# Side-chain swaps in a minibinder against arsenate reductase

The target is arsenate reductase from Polynucleobacter.

Target sequence: MITLYHNTKCKTSRDTLEILENSGEPHQVVLYLTTPPSEAELRHIIKATGGSVRDILRQKGTPFEELDLGNPQWSDEDLIGFMLQHPILMNRPIAINGNQGALCRPPEKILDLLS

Starting binder: QSADEEIKELKEEIKADVPEEKRKEFSELFDNAEVDIEDKMKAKLGNNPSNSQALSFFYKEMDKMLEDELFKKALGDEVTKKQKKKLKERAKKQ

Predicted complex (target, then binder):
């Protein structure tokens, strides 16, 4: 079962969902800006997508610069804390299938997660 | 002036034609489109395009993005038509 963390205002996210819907794969969609991931979910997402918090941080259109998140002084634990406070900081779309995950930029990366 | 500064000015120019109540929605759509276009630009032009190459690519891709249903709803038909014409003209000047 695939979980897609989705932003309806993002074309890449909509294109990814279209591929997923056309695949016939069982899935659920999480509007993560409305229903933010728990700490446990966020840590699972980070691990499943390769273990790098910074690989899934969104910069443009977020408080990234205002919070100085590019500064290397911030630990992974610090960054996780900021992402829990500011769900907009999570890059999108992210697809999770069990212990595997991907940031689907480009959208076709979701094909690697299909059964 | 840098490509990033030109793109910021473009956002503000289009936003000025958007009704006040739709400006927040427009800004969110533009910011999402900017990220998507930058990803495509990196894939097609690499990491170091000239400002002219970057702007030409951006204007052409934004012209396509304005056809998106959500953008059309935020801008309306007349603003969409006006801004697409301006984007095509800007792309030619690069």
């Amino acid at each position: 079962m695939i979980t897609l963390y989705h932003n309806t205002k993002c074309k890449t996210s909509r294109d990814t969902l279209e591929i997923l819907e056309n695949s016939g794969e069982p899935h659920q969609v999480v509007l993560y800006l409305t229903t933010p991931p728990s700490e446990a979910e966020l840590r699972h997402i980070i691990k499943a997508t390769g273990g790098s918090v910074r690989d899934i941080l969104r910069q443009k259109g977020t408080p990234f610069e205002e919070l100085d998140l590019g500064n290397p002084q911030w630990s992974d634990e610090d960054l996780i804390g900021f992402m829990l406070q500011h769900p907009i900081l999570m890059n999108r779309p992210i697809a999770i299938n069990g212990n595997q995950g991907a940031l689907c930029r480009p959208p076709e990366k979701i094909l690697d997660l299909l059964s | 002036q840098s490509a990033d500064e030109e793109i910021k000015e473009l956002k503000e120019e289009i936003k000025a034609d958007v009704p006040e109540e739709k400006r927040k929605e427009f800004s969110e759509l533009f910011d999402n489109a900017e990220v998507d276009i930058e990803d495509k630009m990196k894939a097609k032009l690499g990491n170091n395009p000239s400002n002219s190459q970057a702007l030409s690519f951006f204007y052409k891709e934004m012209d396509k993005m304005l056809e998106d249903e959500l953008f059309k709803k935020a801008l309306g038909d007349e603003v969409t038509k006006k801004q697409k014409k301006k984007l095509k003209e800007r792309a030619k000047k690069q």

All structures and binding effects described here are computed, not measured.

## Lysine 40 to glutamate

Q: Binder Lys40 makes no lasting contact with the target. Does reversing its charge matter?

A: Predicted affinity increases, and this design becomes the template, the basis for subsequent swaps. Glu40 has no steady partner either, so contacts cannot explain the gain. Extra negative charge may suit a target site rich in lysine and arginine.

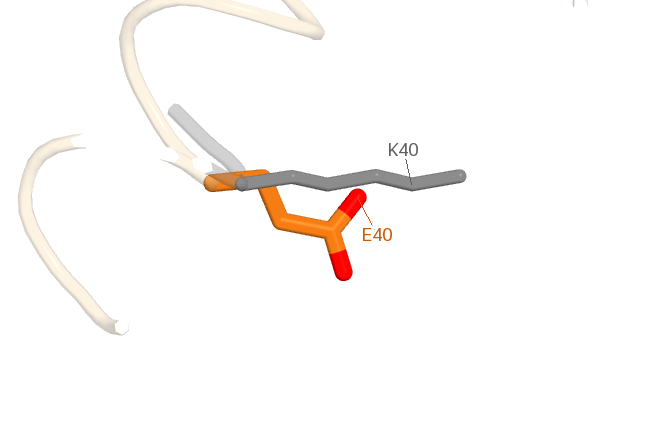
Lysine 40 to glutamate, with the old side chain gray and the new orange; target residues, blue in close-ups, are too distant to appear. These views use one predicted model apiece and draw its polar contacts as dashes; some don't hold up in repeat predictions, and the text doesn't count them.

## Aspartate 31 to tyrosine, methionine 65 to aspartate, leucine 70 to tryptophan

Q: Binder Asp31 rests against target Gly61, Met65 grazes Lys11, and Leu70 leans on Arg14. How do these swaps fare?

A: Predicted affinity decreases, and no reliable binding arrangement emerges. The aromatic rings may be too bulky, though no swap is tested alone.

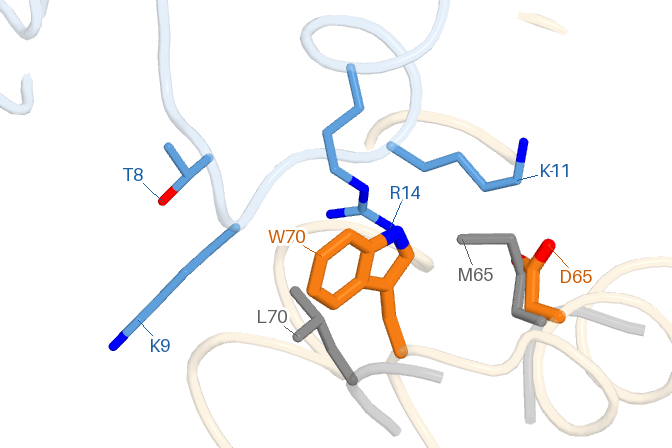
Leucine 70 to tryptophan and methionine 65 to aspartate, overlaid on the template's pose near target Lys11 and Arg14.

## Glutamate 28 to lysine, aspartate 31 to histidine, aspartate 39 to glutamate

Q: Along binder helix 2, Glu28 and Asp39 form salt bridges with target Lys9 and Arg105, while Asp31 touches Gly61. What follows from changing all three?

A: Predicted affinity decreases sharply, leaving the binder's placement uncertain. Lys28 may repel target Lys9, and the longer Glu39 could misalign its bridge.

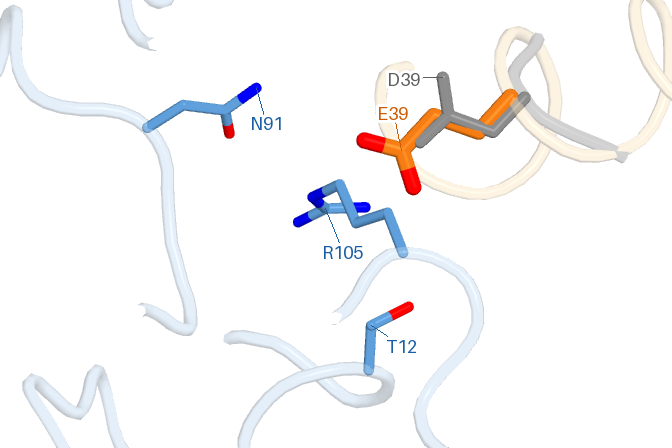
Aspartate 39 to glutamate, overlaid on the template's pose near target Thr12, Asn91 and Arg105.

## Aspartate 68 to lysine, leucine 70 to tyrosine

Q: Target Arg14 pairs with Asp68 in a binder loop and touches Leu70 on helix 4. What if both partners change?

A: The result is a large decrease in predicted affinity, without a dependable model of the complex. Lysine probably turns attraction to Arg14 into repulsion, although tyrosine may contribute.

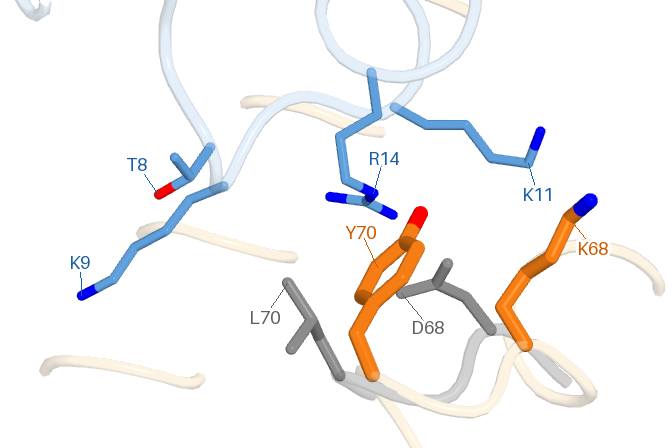
Leucine 70 to tyrosine and aspartate 68 to lysine, superposed on the template near target Lys11 and Arg14.

## Aspartate 31 to lysine, glutamate 34 to glutamine

Q: Binder Asp31 lies against target Gly61, and Glu34 forms a salt bridge with Lys60. What does replacing both acids do?

A: It greatly decreases predicted affinity, and the new contacts are unresolved. A more positive binder surface plausibly suits the target's Lys60 loop poorly.

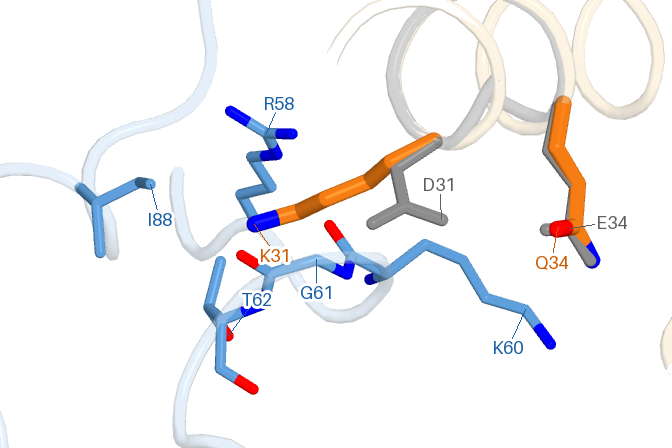
Aspartate 31 to lysine and glutamate 34 to glutamine, superposed on the template near target Arg58, Lys60 and Gly61.

## Leucine 29 to glutamate, glutamate 34 to phenylalanine, methionine 65 to glycine

Q: Binder Leu29 presses against target Lys9, Glu34 pairs with Lys60, and Met65 brushes Lys11. How does this design compare?

A: Predicted affinity decreases steeply, and the binder cannot be placed reliably. Phenylalanine cannot form a salt bridge, and glycine may loosen helix 3.

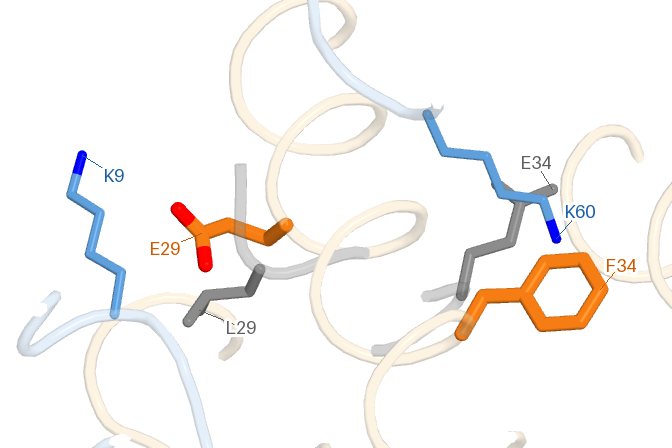
Leucine 29 to glutamate and glutamate 34 to phenylalanine, with target Lys9 and Lys60.

## Aspartate 36 to asparagine, aspartate 68 to lysine

Q: Binder Asp36 hydrogen-bonds to target Thr12 and pairs with Arg105, while Asp68 pairs with Arg14. What do an amide and a base do here?

A: Predicted affinity decreases, with the geometry left in doubt. Asparagine can still hydrogen-bond, but neither replacement can balance an arginine's charge, which likely matters.

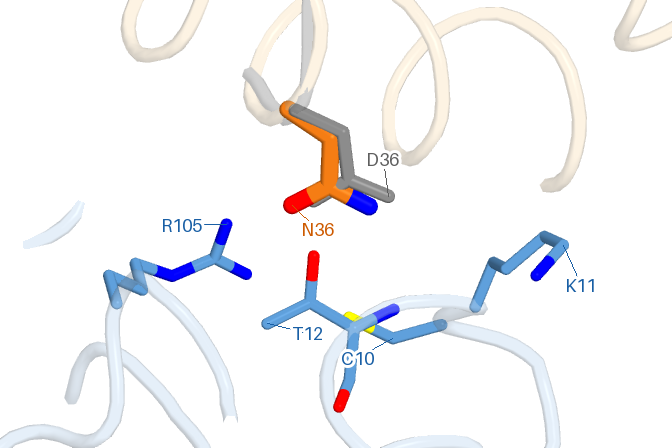
Aspartate 36 to asparagine, overlaid on the template's pose near target Thr12 and Arg105.

## Valine 35 to glutamate, serine 56 to threonine

Q: Val35 on binder helix 2 touches target Lys60, while Ser56 on helix 3 has no steady target partner. What is the effect?

A: Predicted affinity increases greatly, and both swaps enter the template. Glu35 still touches Lys60, lies against target Arg58, and forms salt bridges with Arg58 and Arg92. Thr56 gains no contact, so glutamate's reach and charge are the likelier cause, though the swaps are not separated.

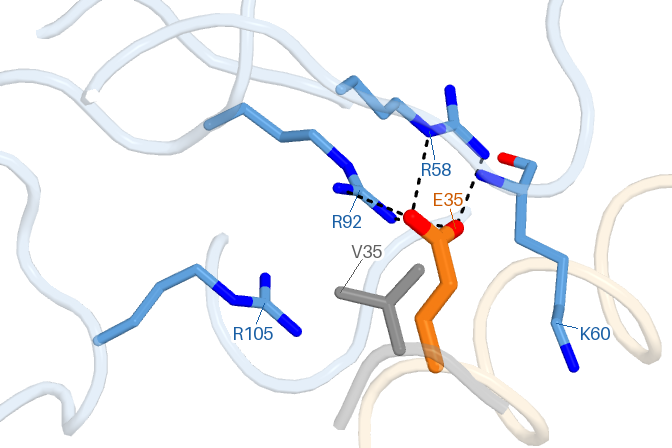
Valine 35 to glutamate, with target Arg58, Lys60, Arg92 and Arg105.

## Glutamate 28 to lysine, aspartate 31 to serine

Q: Binder Glu28 pairs with target Lys9, and Asp31 skims Gly61. How do lysine and serine compare?

A: A large decrease in predicted affinity follows. Lys28 loses steady contact, and Ser31 only grazes target Arg58 and Gly61. Binder Glu25 takes over the Lys9 bridge and Asn32 gains a hydrogen bond to Arg58, apparently too little to offset the more positive charge.

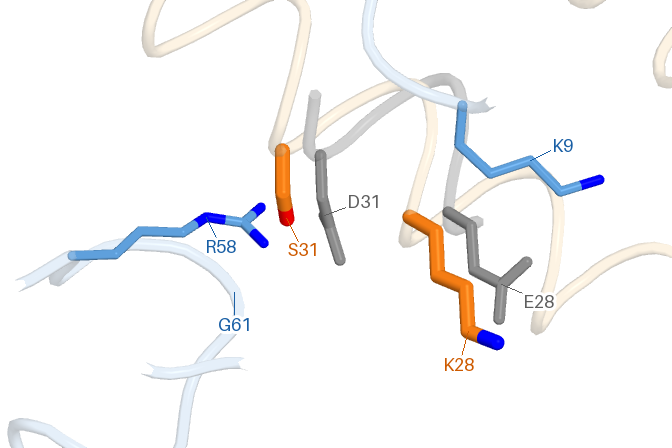
Aspartate 31 to serine and glutamate 28 to lysine, with target Lys9, Arg58 and Gly61.

## Glutamate 21 to lysine, lysine 22 to glutamate, leucine 87 to alanine

Q: Binder Glu21 and Lys22 on helix 2 and Leu87 on helix 5 all lack steady target contacts. Does swapping them change anything?

A: Predicted affinity increases, and the template takes all three. None of the new residues engages the target, but binder Glu25 replaces Glu28 in the bridge to target Lys9, and Met65 leaves Lys11. These shifts do not clearly explain the gain.

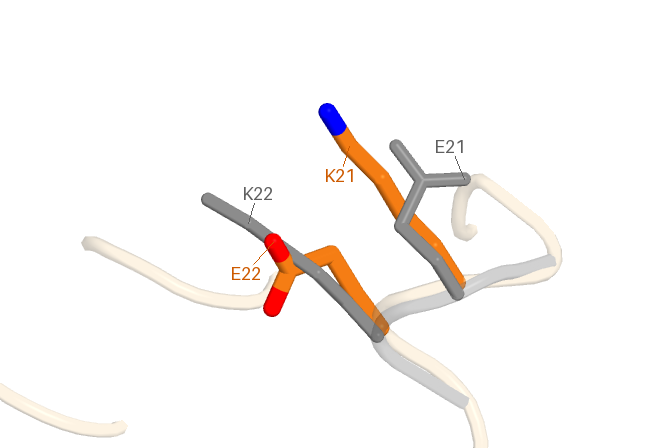
Glutamate 21 to lysine and lysine 22 to glutamate, with no target residue near enough to draw.

## Glutamate 35 to tryptophan, aspartate 68 to glutamate, leucine 70 to isoleucine

Q: Binder Glu35 bridges target Arg58 and Arg92, while Asp68 and Leu70 meet Arg14. What happens with these replacements?

A: Predicted affinity decreases markedly, and no trustworthy complex emerges. Trading Glu35's charge for a bulky ring is the likeliest cause, though the milder swaps could also disturb the fit.

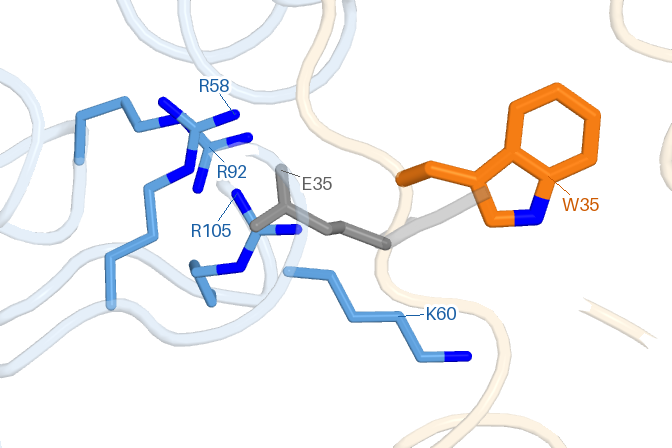
Glutamate 35 to tryptophan, superposed on the template near target Arg58, Lys60 and Arg92.

## Glutamate 25 to arginine, glutamate 34 to lysine

Q: Binder Glu25 and Glu34 form salt bridges with target Lys9 and Lys60. What does reversing both charges do?

A: It strongly decreases predicted affinity and leaves the binding position unsettled. Both target lysines would probably face like charges.

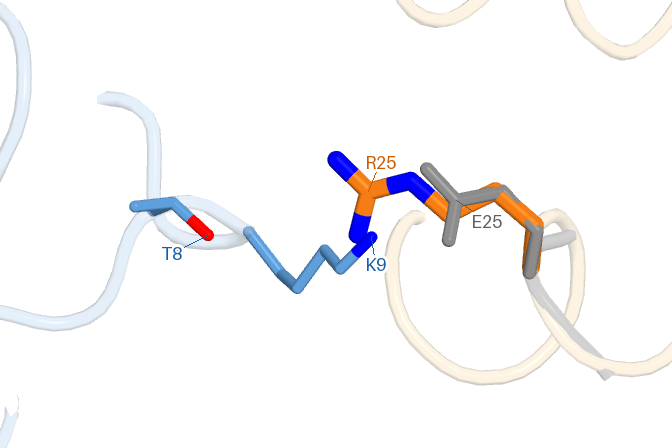
Glutamate 25 to arginine, overlaid on the template's pose near target Thr8 and Lys9.

## Aspartate 36 to serine, glutamate 38 to glutamine

Q: Binder Asp36 engages target Thr12 and Arg105, and Glu38 lies against Lys60. How do neutral polar side chains fare?

A: Predicted affinity decreases substantially. Ser36 keeps the Thr12 hydrogen bond but loses the Arg105 bridge, and Gln38 has no steady partner. Binder Asp4 also loses its bridge to target Lys60, and Leu70 leaves Arg14. Polarity seems a poor substitute for charge here.

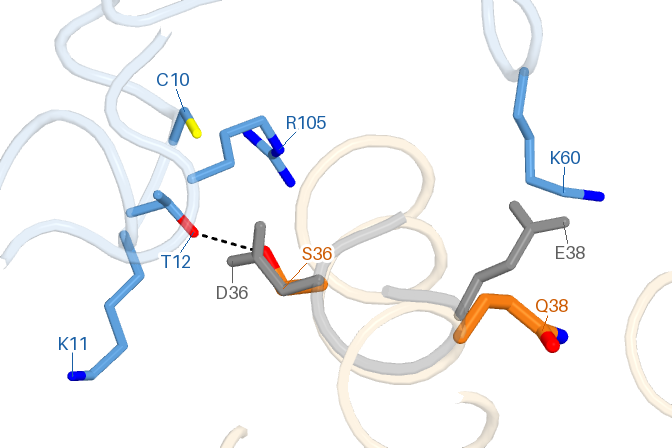
Aspartate 36 to serine and glutamate 38 to glutamine, with target Thr12, Lys60 and Arg105.

## Glutamate 25 to lysine, aspartate 36 to methionine, aspartate 68 to histidine

Q: These binder acids pair with target Lys9, Arg105 and Arg14, respectively. Where does this design land?

A: It shows a steep decrease in predicted affinity, with no credible placement. Removing acids from three separate salt bridges is a plausible explanation.

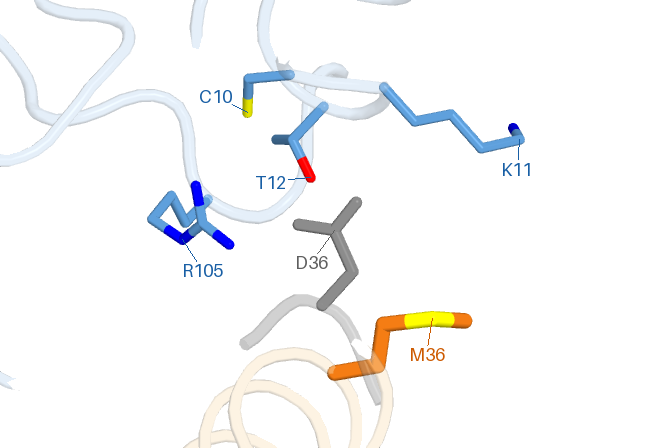
Aspartate 36 to methionine, with target Cys10, Lys11, Thr12 and Arg105.

## Leucine 29 to glutamate, asparagine 32 to valine, glutamate 35 to aspartate

Q: Binder Leu29 touches target Lys9, Asn32 hydrogen-bonds to the Lys9 backbone and Arg92, and Glu35 bridges Arg58 and Arg92. What do the swaps bring?

A: Predicted affinity decreases sharply, and the contacts cannot be assigned. Valine's side chain cannot hydrogen-bond, and aspartate may be too short to reach both arginines.

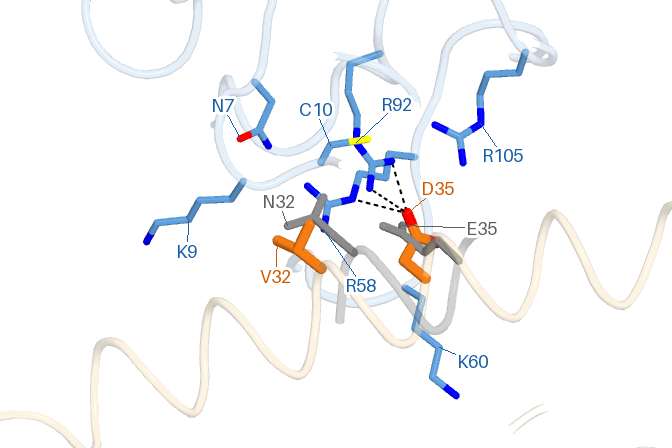
Asparagine 32 to valine and glutamate 35 to aspartate, with target Lys9, Arg58 and Arg92.

## Glutamate 25 to tyrosine, leucine 29 to alanine

Q: Binder Glu25 and Leu29 both lie against target Lys9, with Glu25 adding a salt bridge. How do tyrosine and alanine compare?

A: There is a large decrease in predicted affinity. Tyr25 touches Lys9 without a bridge, and Ala29 loses contact. Binder Glu28 resumes its Lys9 bridge and Asn32 hydrogen-bonds to target Arg58, so leucine's lost packing may be part of the cost.

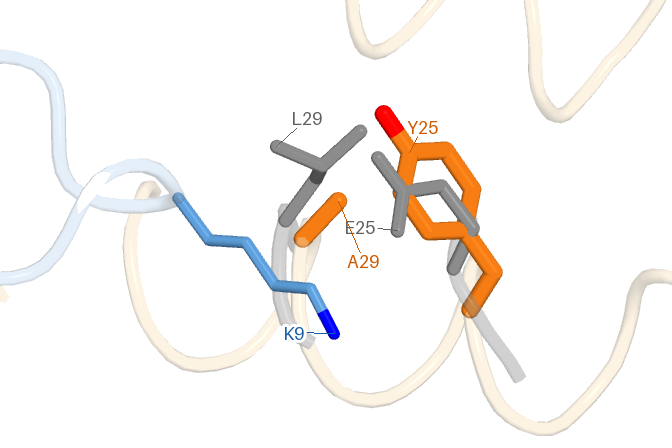
Glutamate 25 to tyrosine and leucine 29 to alanine, with target Lys9.

## Asparagine 32 to aspartate, aspartate 68 to tryptophan

Q: Binder Asn32 nestles against target Lys9 and Cys10, hydrogen-bonding to the Lys9 backbone and Arg92, while Asp68 pairs with Arg14. What if one acid is added and another removed?

A: Predicted affinity decreases greatly, and the modelled complex is unreliable. Aspartate lacks asparagine's hydrogen-bond donor, and tryptophan cannot keep the salt bridge. Either could be responsible.

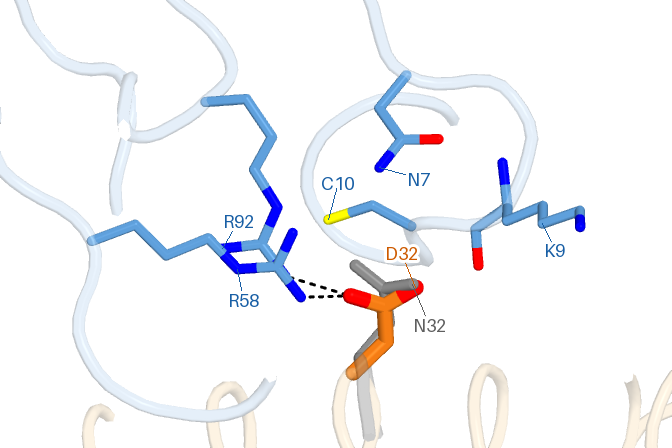
Asparagine 32 to aspartate, with target Lys9, Cys10 and Arg92.

## Glutamate 28 to leucine, asparagine 32 to glutamine, glutamate 35 to glutamine

Q: Binder Glu28 brushes target Lys9, Asn32 hydrogen-bonds to Lys9 and Arg92, and Glu35 bridges Arg58 and Arg92. What results?

A: These swaps strongly decrease predicted affinity, leaving no convincing arrangement. Gln32 may be too long for the same hydrogen bonds, while Gln35 has glutamate's reach without its charge.

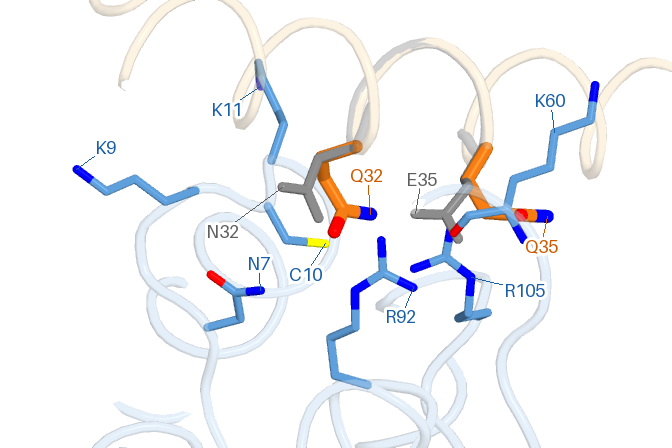
Asparagine 32 to glutamine and glutamate 35 to glutamine, superposed on the template near target Lys9, Lys60 and Arg92.

## The final design and the target's preferences

The best design carries lysine 40 to glutamate, valine 35 to glutamate, serine 56 to threonine, glutamate 21 to lysine, lysine 22 to glutamate and leucine 87 to alanine. Its predicted affinity is far above that of the start, and its interface is modelled with confidence.

Final binder: QSADEEIKELKEEIKADVPEKERKEFSELFDNAEEDIEDEMKAKLGNNPSNSQALTFFYKEMDKMLEDELFKKALGDEVTKKQKKKAKERAKKQ

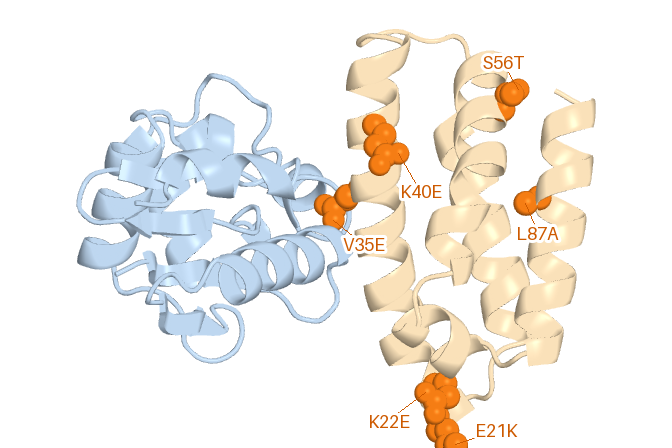
The final complex, with the target pale blue, the binder pale orange and side chains that differ from the start as orange spheres.

The predictions favor an acidic face on binder helix 2: Glu25 for target Lys9, Glu34 and Glu38 beside Lys60, Glu35 reaching Arg58 and Arg92, and Asp36 and Asp39 for Arg105. Outside that helix, binder Asp4 pairs with target Lys60, and Asp68 with Arg14.

They also favor compact polar residues on the binder, with Asp31 against target Gly61, Asn32 hydrogen-bonding to the Lys9 backbone and Arg92, and Asp36 to Thr12. Binder Leu29 and Leu70 supply nonpolar packing against target Lys9 and Arg14.

Predicted affinity decreases in designs that neutralize or reverse interface acids, replace Asn32 or these leucines, or put aromatic rings at contact positions. Because those swaps come in combinations, the overall pattern is better supported than the need for any one residue.